# Mutating a minibinder against a DUF4440 domain-containing protein

The target was a DUF4440 domain-containing protein from a Blastocatellia bacterium.

Target sequence: MKSIFAAAALITVLSLCNLTDKLKPSANSNDRQTTTAEKENSEADREAVKNELMKLEKELTDASFAGDISVLARSIADDYVGTGADGSTQTKNQLLASTKPDKVTKSWTITDAQLVSLSKDSAVLTYVQTQLLRNGRTFRARITDTFVKRDGHWLIQAEQQTIMK

Starting binder sequence: GEEEDLSEEARAVRRRIRRRLMKIFDRIEAQYRAIRDGGASDDEKEDAKLLYDLAKRVVDEFDKTGNYNFKQLMALIAADLE

The two are predicted to dock like this:
Amino acid sequence: MKSIFAAAALITVLSLCNLTDKLKPSANSNDRQTTTAEKENSEADREAVKNELMKLEKELTDASFAGDISVLARSIADDYVGTGADGSTQTKNQLLASTKPDKVTKSWTITDAQLVSLSKDSAVLTYVQTQLLRNGRTFRARITDTFVKRDGHWLIQAEQQTIMK
Amino acid sequence: GEEEDLSEEARAVRRRIRRRLMKIFDRIEAQYRAIRDGGASDDEKEDAKLLYDLAKRVVDEFDKTGNYNFKQLMALIAADLE
Repeated sequence: MKSIFAAAALITVLSLCNLTDKLKPSANSNDRQTTTAEKENSEADREAVKNELMKLEKELTDASFAGDISVLARSIADDYVGTGADGSTQTKNQLLASTKPDKVTKSWTITDAQLVSLSKDSAVLTYVQTQLLRNGRTFRARITDTFVKRDGHWLIQAEQQTIMK
Repeated sequence: GEEEDLSEEARAVRRRIRRRLMKIFDRIEAQYRAIRDGGASDDEKEDAKLLYDLAKRVVDEFDKTGNYNFKQLMALIAADLE
């Protein structure tokens, strides 16, 4: 009952990150320094976005377990699609309507986070979520989130879950 | 209701999902009844009841809407896996 088809079909997004504006040419004789500065700024901008998206994902996961609909509504795109491990799909309205406080999950952690792609207004992030239940059992899932940036704010547009044993 | 407006393919998918949910629910209910009626600690009884309440809510919501919370289904699957 695992579904990975939606996440596996992700199209490589052209990077629209406008990092060249931050790598102003200096009046020096070494083009390698300019290229190196562009590379370092691009890596720093990418890491900053990854950290921002991870923080957002943590906030949304906490809100989901708390049943906090208002937080989810602000950070989930209106054209959101969720894909469950059973192959079913879910709209934003269905996600919000089905979200209730979770009383059985004691804690959760995120590991192995990777920013798979990044452009000006889109990003794909994948990670492993491990949940510890009150009865002492754990489970792990690979989660892939697609983000879009709209009006200066990152929103989740898609999420796919694959159960790991 | 909403189930009756679905294509035959979608109805077949919905039936498969419900069968899996009911297998999980039946095992959790049996565990809950055994813990509730036995000599388990109050903490164990409370934990079993919370899991049973979650399982019941997921099935009830699915029967009413064809929908359920994916994170809560993951918790049920984990509890069922041993």

All structures and binding outcomes below were computed rather than measured.

## Round 1: Tyr68Glu + Leu81Ile

Binder Tyr68, in the loop before helix 3, hydrogen-bonded to target Asp86 and, through its backbone, to Gln90. Binder Leu81, in helix 3, only grazed target Arg137 and Lys165. On this prediction, the pair would make binding weaker.

The variant could not be placed reliably, and the starting sequence remained the parent. Glutamate may have been repelled by target Asp86, although neither mutation was tested alone.

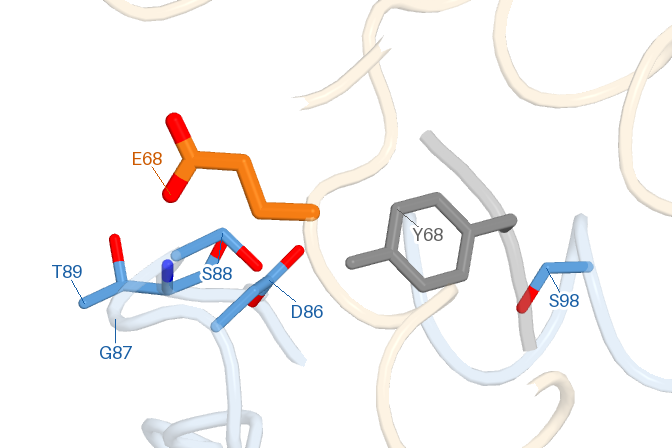
Tyr68Glu laid onto the parent's pose near target Asp86, Ser88 and Thr89, with the old side chain gray, the new one orange and target residues blue. In every panel, a dashed line is a polar contact in that particular model; the description keeps to bonds found in a majority of the models.

## Round 2: Arg20Pro

Binder Arg20, in helix 1, had no consistent contact with the target. The predicted consequence of Arg20Pro was weakened binding.

No dependable pose emerged, and the mutation was dropped. Proline lacks the amide hydrogen that a helix needs, so it may have disturbed the fold.

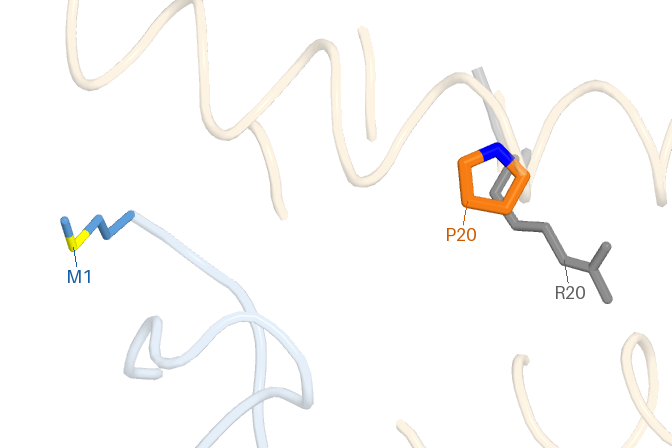
Arg20Pro with target Met1.

## Round 3: Gln72Trp

Binder Gln72, in helix 3, hydrogen-bonded to the backbone of target Lys100. Gln72Trp was predicted to be roughly affinity-neutral.

Tryptophan lay against Lys100 instead. Binder Leu73 reached target Asp86, while binder Lys71 lost its salt bridge to target Glu159 and binder Glu82 left target Arg137. Gains and losses may have cancelled, and the parent sequence stayed.

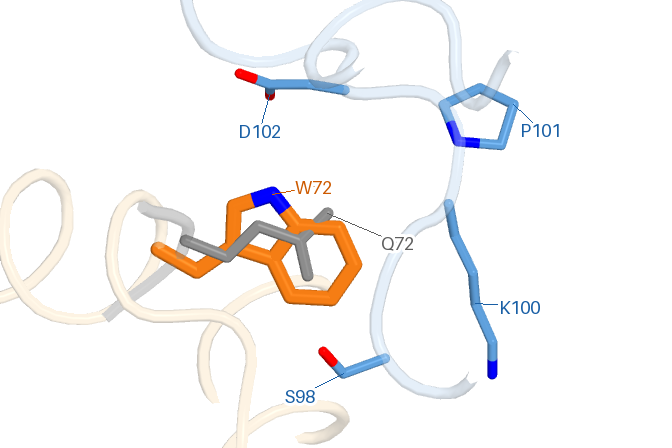
Gln72Trp beside target Ser98, Lys100, Pro101 and Asp102.

## Round 4: Leu51Ile + Leu54Asn

In binder helix 2, Leu51 brushed target Val104 and Asn135, and Leu54 rested against Val104. The modelled pair was probably a neutral change for binding.

Ile51 settled against both target residues, and Asn54 still touched Val104. The pose shifted, rearranging the hydrogen bonds of binder Asn67 and Asn69. This edge of the interface apparently tolerated a polar side chain, but neither mutation was kept.

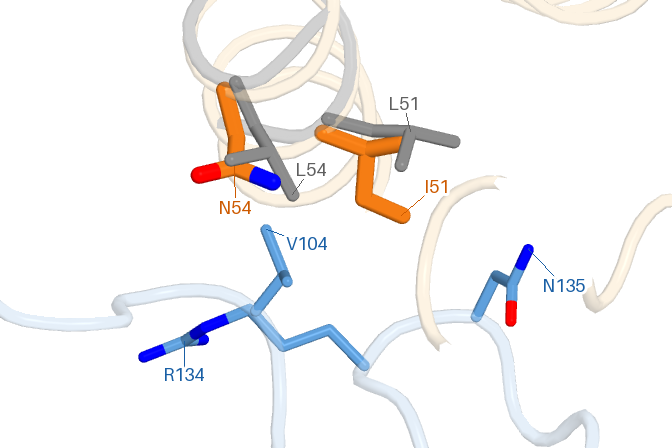
Leu51Ile + Leu54Asn near target Val104, Arg134 and Asn135.

## Round 5: Phe70His

Binder Phe70, at the start of helix 3, lay on target strand residues Gly82, Thr83, Gly84 and Gln90. Predicted engagement of the target by the Phe70His variant intensified greatly.

Histidine covered much the same surface, reached Thr89, and hydrogen-bonded to Ser88 and the Gly84 backbone. Binder Leu73 and Leu81 gained contacts, while binder Gln72 lost its hydrogen bond. A compact, polar ring probably suited this patch because it could lie flat while satisfying groups that phenylalanine could not. The variant became the parent sequence.

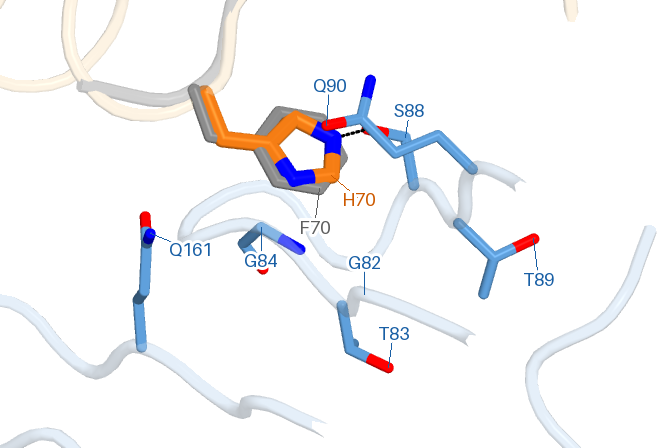
Phe70His among target Gly82, Thr83, Gly84, Ser88, Thr89 and Gln90.

## Round 6: Ala75Pro

Binder Ala75, in helix 3, made only glancing contact with target Val104, Leu133 and Phe139. Against the parent sequence, Ala75Pro won on predicted affinity.

Proline nestled against Leu133 and Phe139. Binder Ile77 reached target Ala85, binder Asp47 reached target Asn135, and binder Gln72 regained its hydrogen bond, though binder Leu81 lost one. Filling this hydrophobic patch seemingly outweighed proline's usual cost in a helix. Pro75 was carried forward alongside His70.

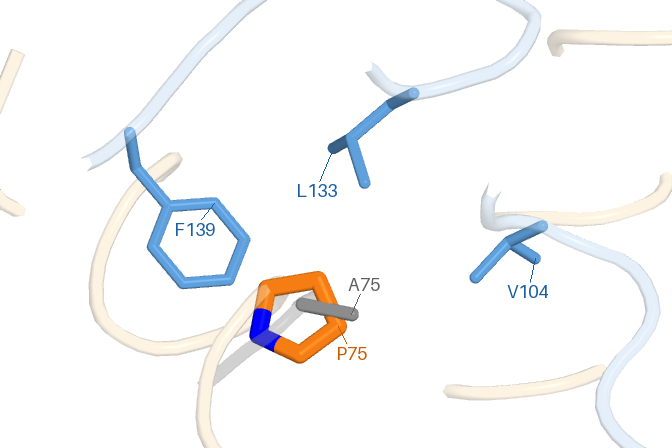
Ala75Pro beside target Val104, Leu133 and Phe139.

## Round 7: Arg20Tyr + Leu54Phe

Binder Arg20 now hydrogen-bonded to the backbone of target Asp86, and binder Leu54 still touched target Val104. On this prediction, the pair would make binding much weaker.

The model found no trustworthy pose, and both mutations were discarded. Losing arginine near an acidic residue or crowding Val104 could have been responsible, but the effects could not be separated.

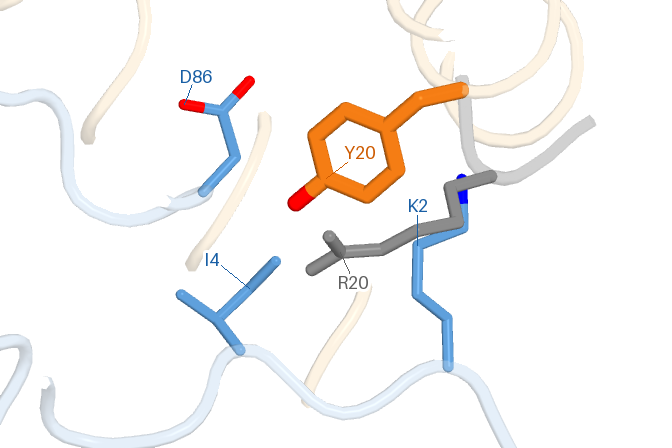
Arg20Tyr near target Lys2, Ile4 and Asp86.

## Round 8: His70Leu

Binder His70 covered target Thr83, Gly84, Thr89 and Gln90, hydrogen-bonding to Gly84, Ser88 and Gln90. The computed consequence of His70Leu was weakened binding.

Leucine touched only Gly84 and Gln90 and made none of those bonds. A new hydrogen bond from binder Asn69 to the target Ser98 backbone evidently did not compensate. The site appeared to favor polarity and a flat shape, and His70 stayed.

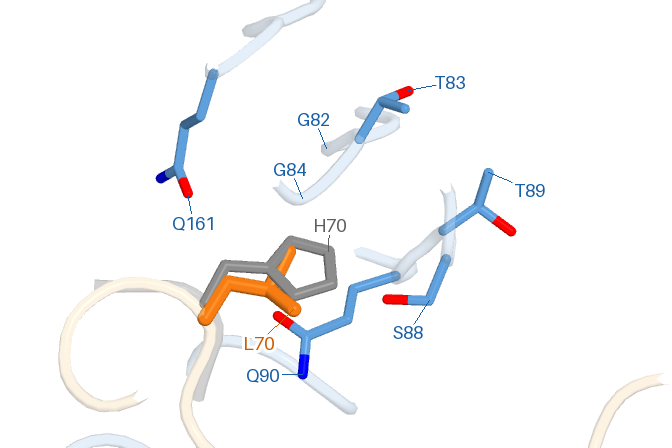
His70Leu among target Thr83, Gly84, Ser88, Thr89 and Gln90.

## Round 9: Asp47Tyr

Binder Asp47, in helix 2, lay against target Arg134 and Asn135 and formed a salt bridge with Arg134. Asp47Tyr was predicted to be affinity-reducing.

Tyrosine touched the same loop residues but could not pair charges with the arginine. That probably explained the loss, and Asp47 was retained.

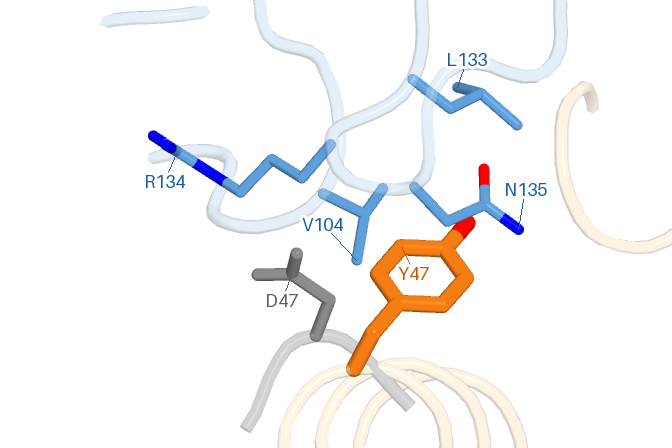
Asp47Tyr near target Val104, Leu133, Arg134 and Asn135.

## Round 10: Met74Arg

Binder Met74, in helix 3, leaned on target Phe139, Gln161 and Ile163. In the model, Met74Arg was probably a neutral change for binding.

Arginine stayed against Phe139 and hydrogen-bonded to Gln129 and Gln161, but left Ile163. Nearby, binder Pro75 exchanged target Phe139 for Val104. Polar bonds seemed to replace hydrophobic contact without a net gain, so the parent sequence stood.

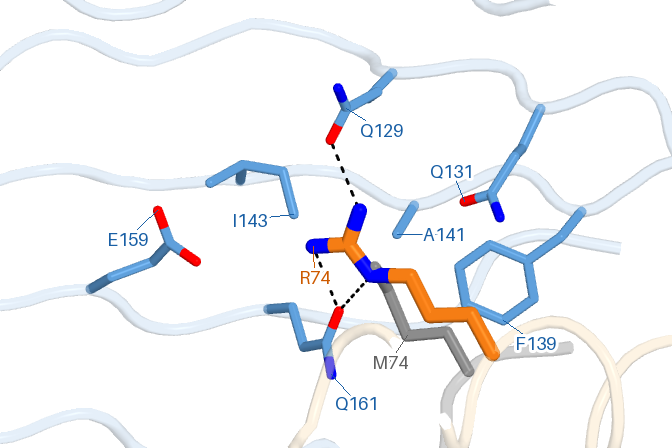
Met74Arg among target Gln129, Phe139, Glu159 and Gln161.

## Round 11: Glu46Asp + Glu61Arg

In binder helix 2, Glu46 skimmed target Arg134, and Glu61 skimmed target Ala97 and Ser98. Predicted engagement of the target by this variant persisted essentially unchanged.

Asp46 made no lasting contact, while Arg61 lay against target Lys100. Small gains elsewhere came with binder Asn69 easing off target Ser98. Both positions were probably too peripheral to matter much, and neither mutation was adopted.

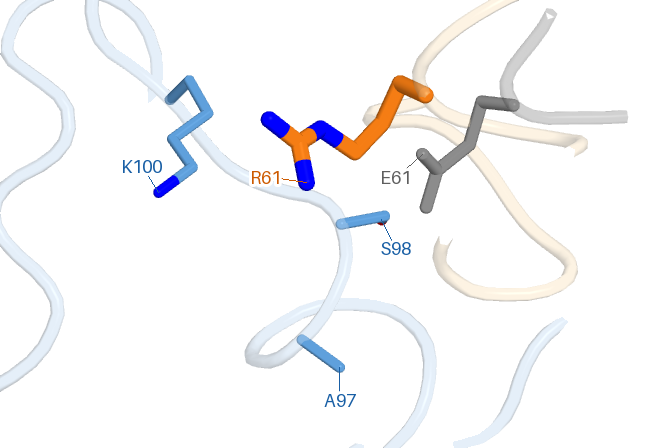
Glu61Arg near target Ala97, Ser98 and Lys100.

## Round 12: His70Tyr

Binder His70 still lay across the target strands, hydrogen-bonding to Gly84, Ser88 and Gln90. Against the parent sequence, His70Tyr lost heavily on predicted affinity.

No credible pose was obtained, so histidine remained. Since phenylalanine had fitted here, tyrosine's added hydroxyl may have made the side chain too long for the space.

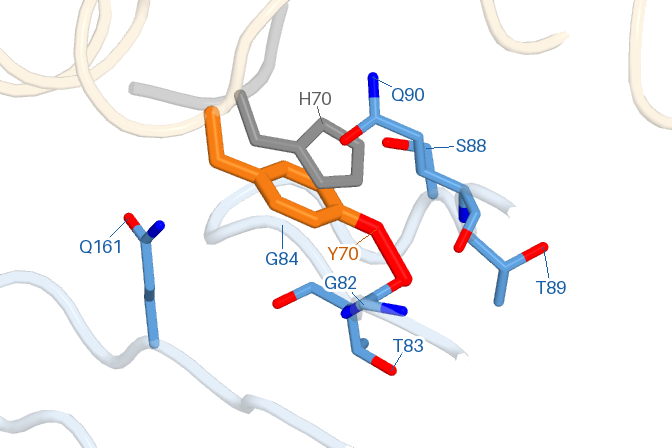
His70Tyr among target Gly82, Gly84, Ser88, Gln90 and Gln161.

## Round 13: Lys71Arg + Asp80Val

In binder helix 3, Lys71 touched target Ser64 and formed a salt bridge with Glu159, while Asp80 had no regular target partner. On this prediction, the pair would make binding stronger.

Arg71 kept Ser64 but paired with Glu57 on the target helix, and Val80 stayed clear of the target. Binder Asp47 and Leu50 gained contacts with target Asn135, Leu50 also reached target Val104, and binder Gln72 lost its hydrogen bond. Arginine's reach may have helped, as might removing a charge at position 80, but neither was isolated. Both entered the parent sequence.

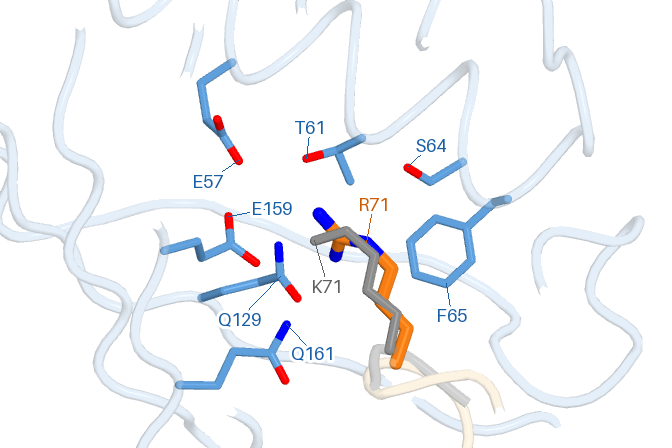
Lys71Arg near target Glu57, Thr61, Ser64 and Glu159.

## Round 14: Glu46Ala

Binder Glu46, in helix 2, had no persistent target contact in this parent. The expected consequence of Glu46Ala was preserved binding.

Alanine made no contact either, consistent with a position that contributed little to the interface. The mutation was not kept.

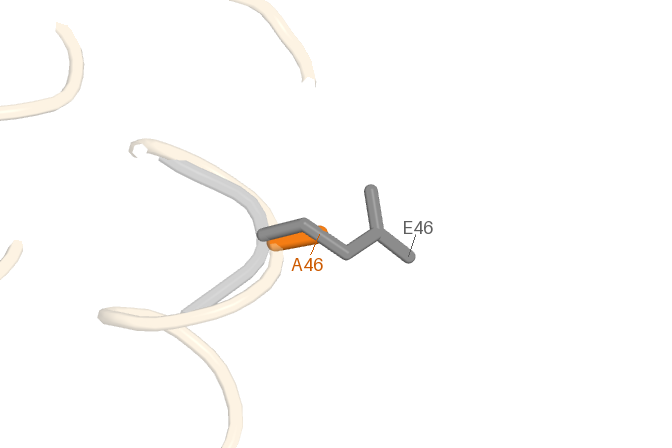
Glu46Ala, with no target residue close enough to be drawn.

## Round 15: Asn69Ile + His70Gln

Binder Asn69, in the loop before helix 3, hydrogen-bonded to the side chain and backbone of target Ser98. Binder His70 spanned the target strands and bonded to Gly84 and Ser88. The pair was predicted to be strongly affinity-reducing.

Ile69 touched Ser98 and Thr99 without hydrogen bonds. Gln70 bonded to Ser88 and the Gly82 backbone but left Thr83 and Thr89, and binder Leu50 slipped off target Arg134. Losing asparagine's bonds, histidine's ring or both could have been the cause. The parent sequence was retained.

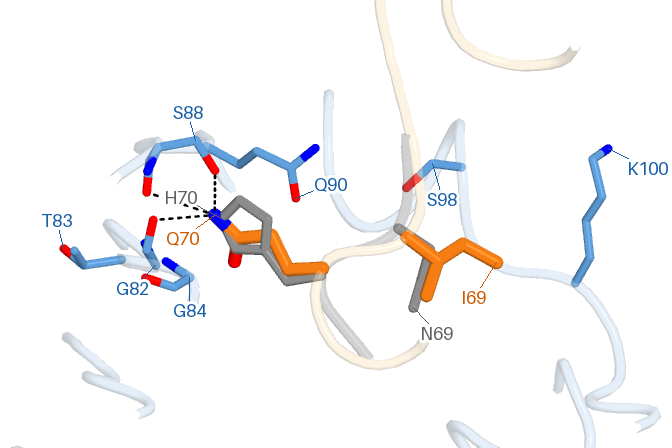
Asn69Ile + His70Gln near target Gly82, Gly84, Ser88, Gln90 and Ser98.

## The resulting design

The best design carried Phe70His + Lys71Arg + Ala75Pro + Asp80Val. It was predicted to bind far better than the starting sequence, with a confidently modelled interface.

Final binder sequence: GEEEDLSEEARAVRRRIRRRLMKIFDRIEAQYRAIRDGGASDDEKEDAKLLYDLAKRVVDEFDKTGNYNHRQLMPLIAAVLE

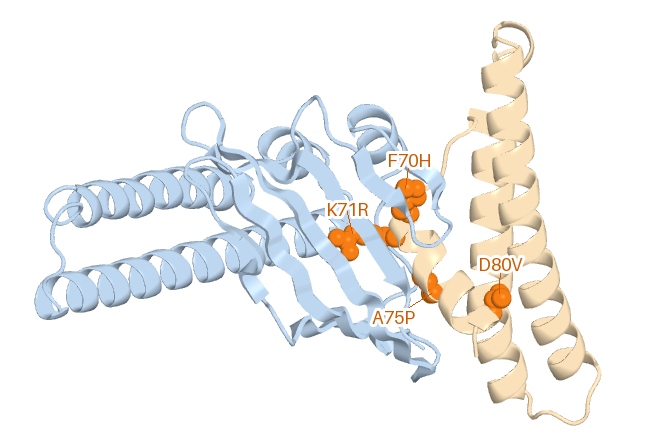
The whole final complex, with the target pale blue, the binder pale orange and side chains that differ from the start as orange spheres.

## What the predictions favored

Binder helix 3 and the loop before it carried most of the interface. The clearest preference was for histidine at position 70, a compact ring able to hydrogen-bond to target Gly84 and Ser88. Phenylalanine, leucine and especially tyrosine fared worse there. Polar binder residues Asn67, Tyr68 and Asn69 bonded to target Asp86, Ser88, Gln90, Gln94 and Ser98, and replacing Tyr68 or Asn69 was unfavorable, though tested only in pairs.

Further along the helix, the models favored nonpolar contact with target Leu133, Phe139 and Ile163, supplied by binder Pro75, Met74, Ile77, Ala78 and Leu81. Arginine was tolerated at position 74. Charge matching also appeared useful, with a basic residue at binder position 71 near target Glu57 or Glu159 and an acidic one at 47 near target Arg134, although the latter salt bridge was absent from the final model. The mutations tried at binder positions 46, 51, 61 and 72 made little difference.

The predictions argued against proline at binder position 20, aromatic residues at 20 and 54 together, and replacing the charge at 47 or the hydrogen bonds at 70 with packing alone.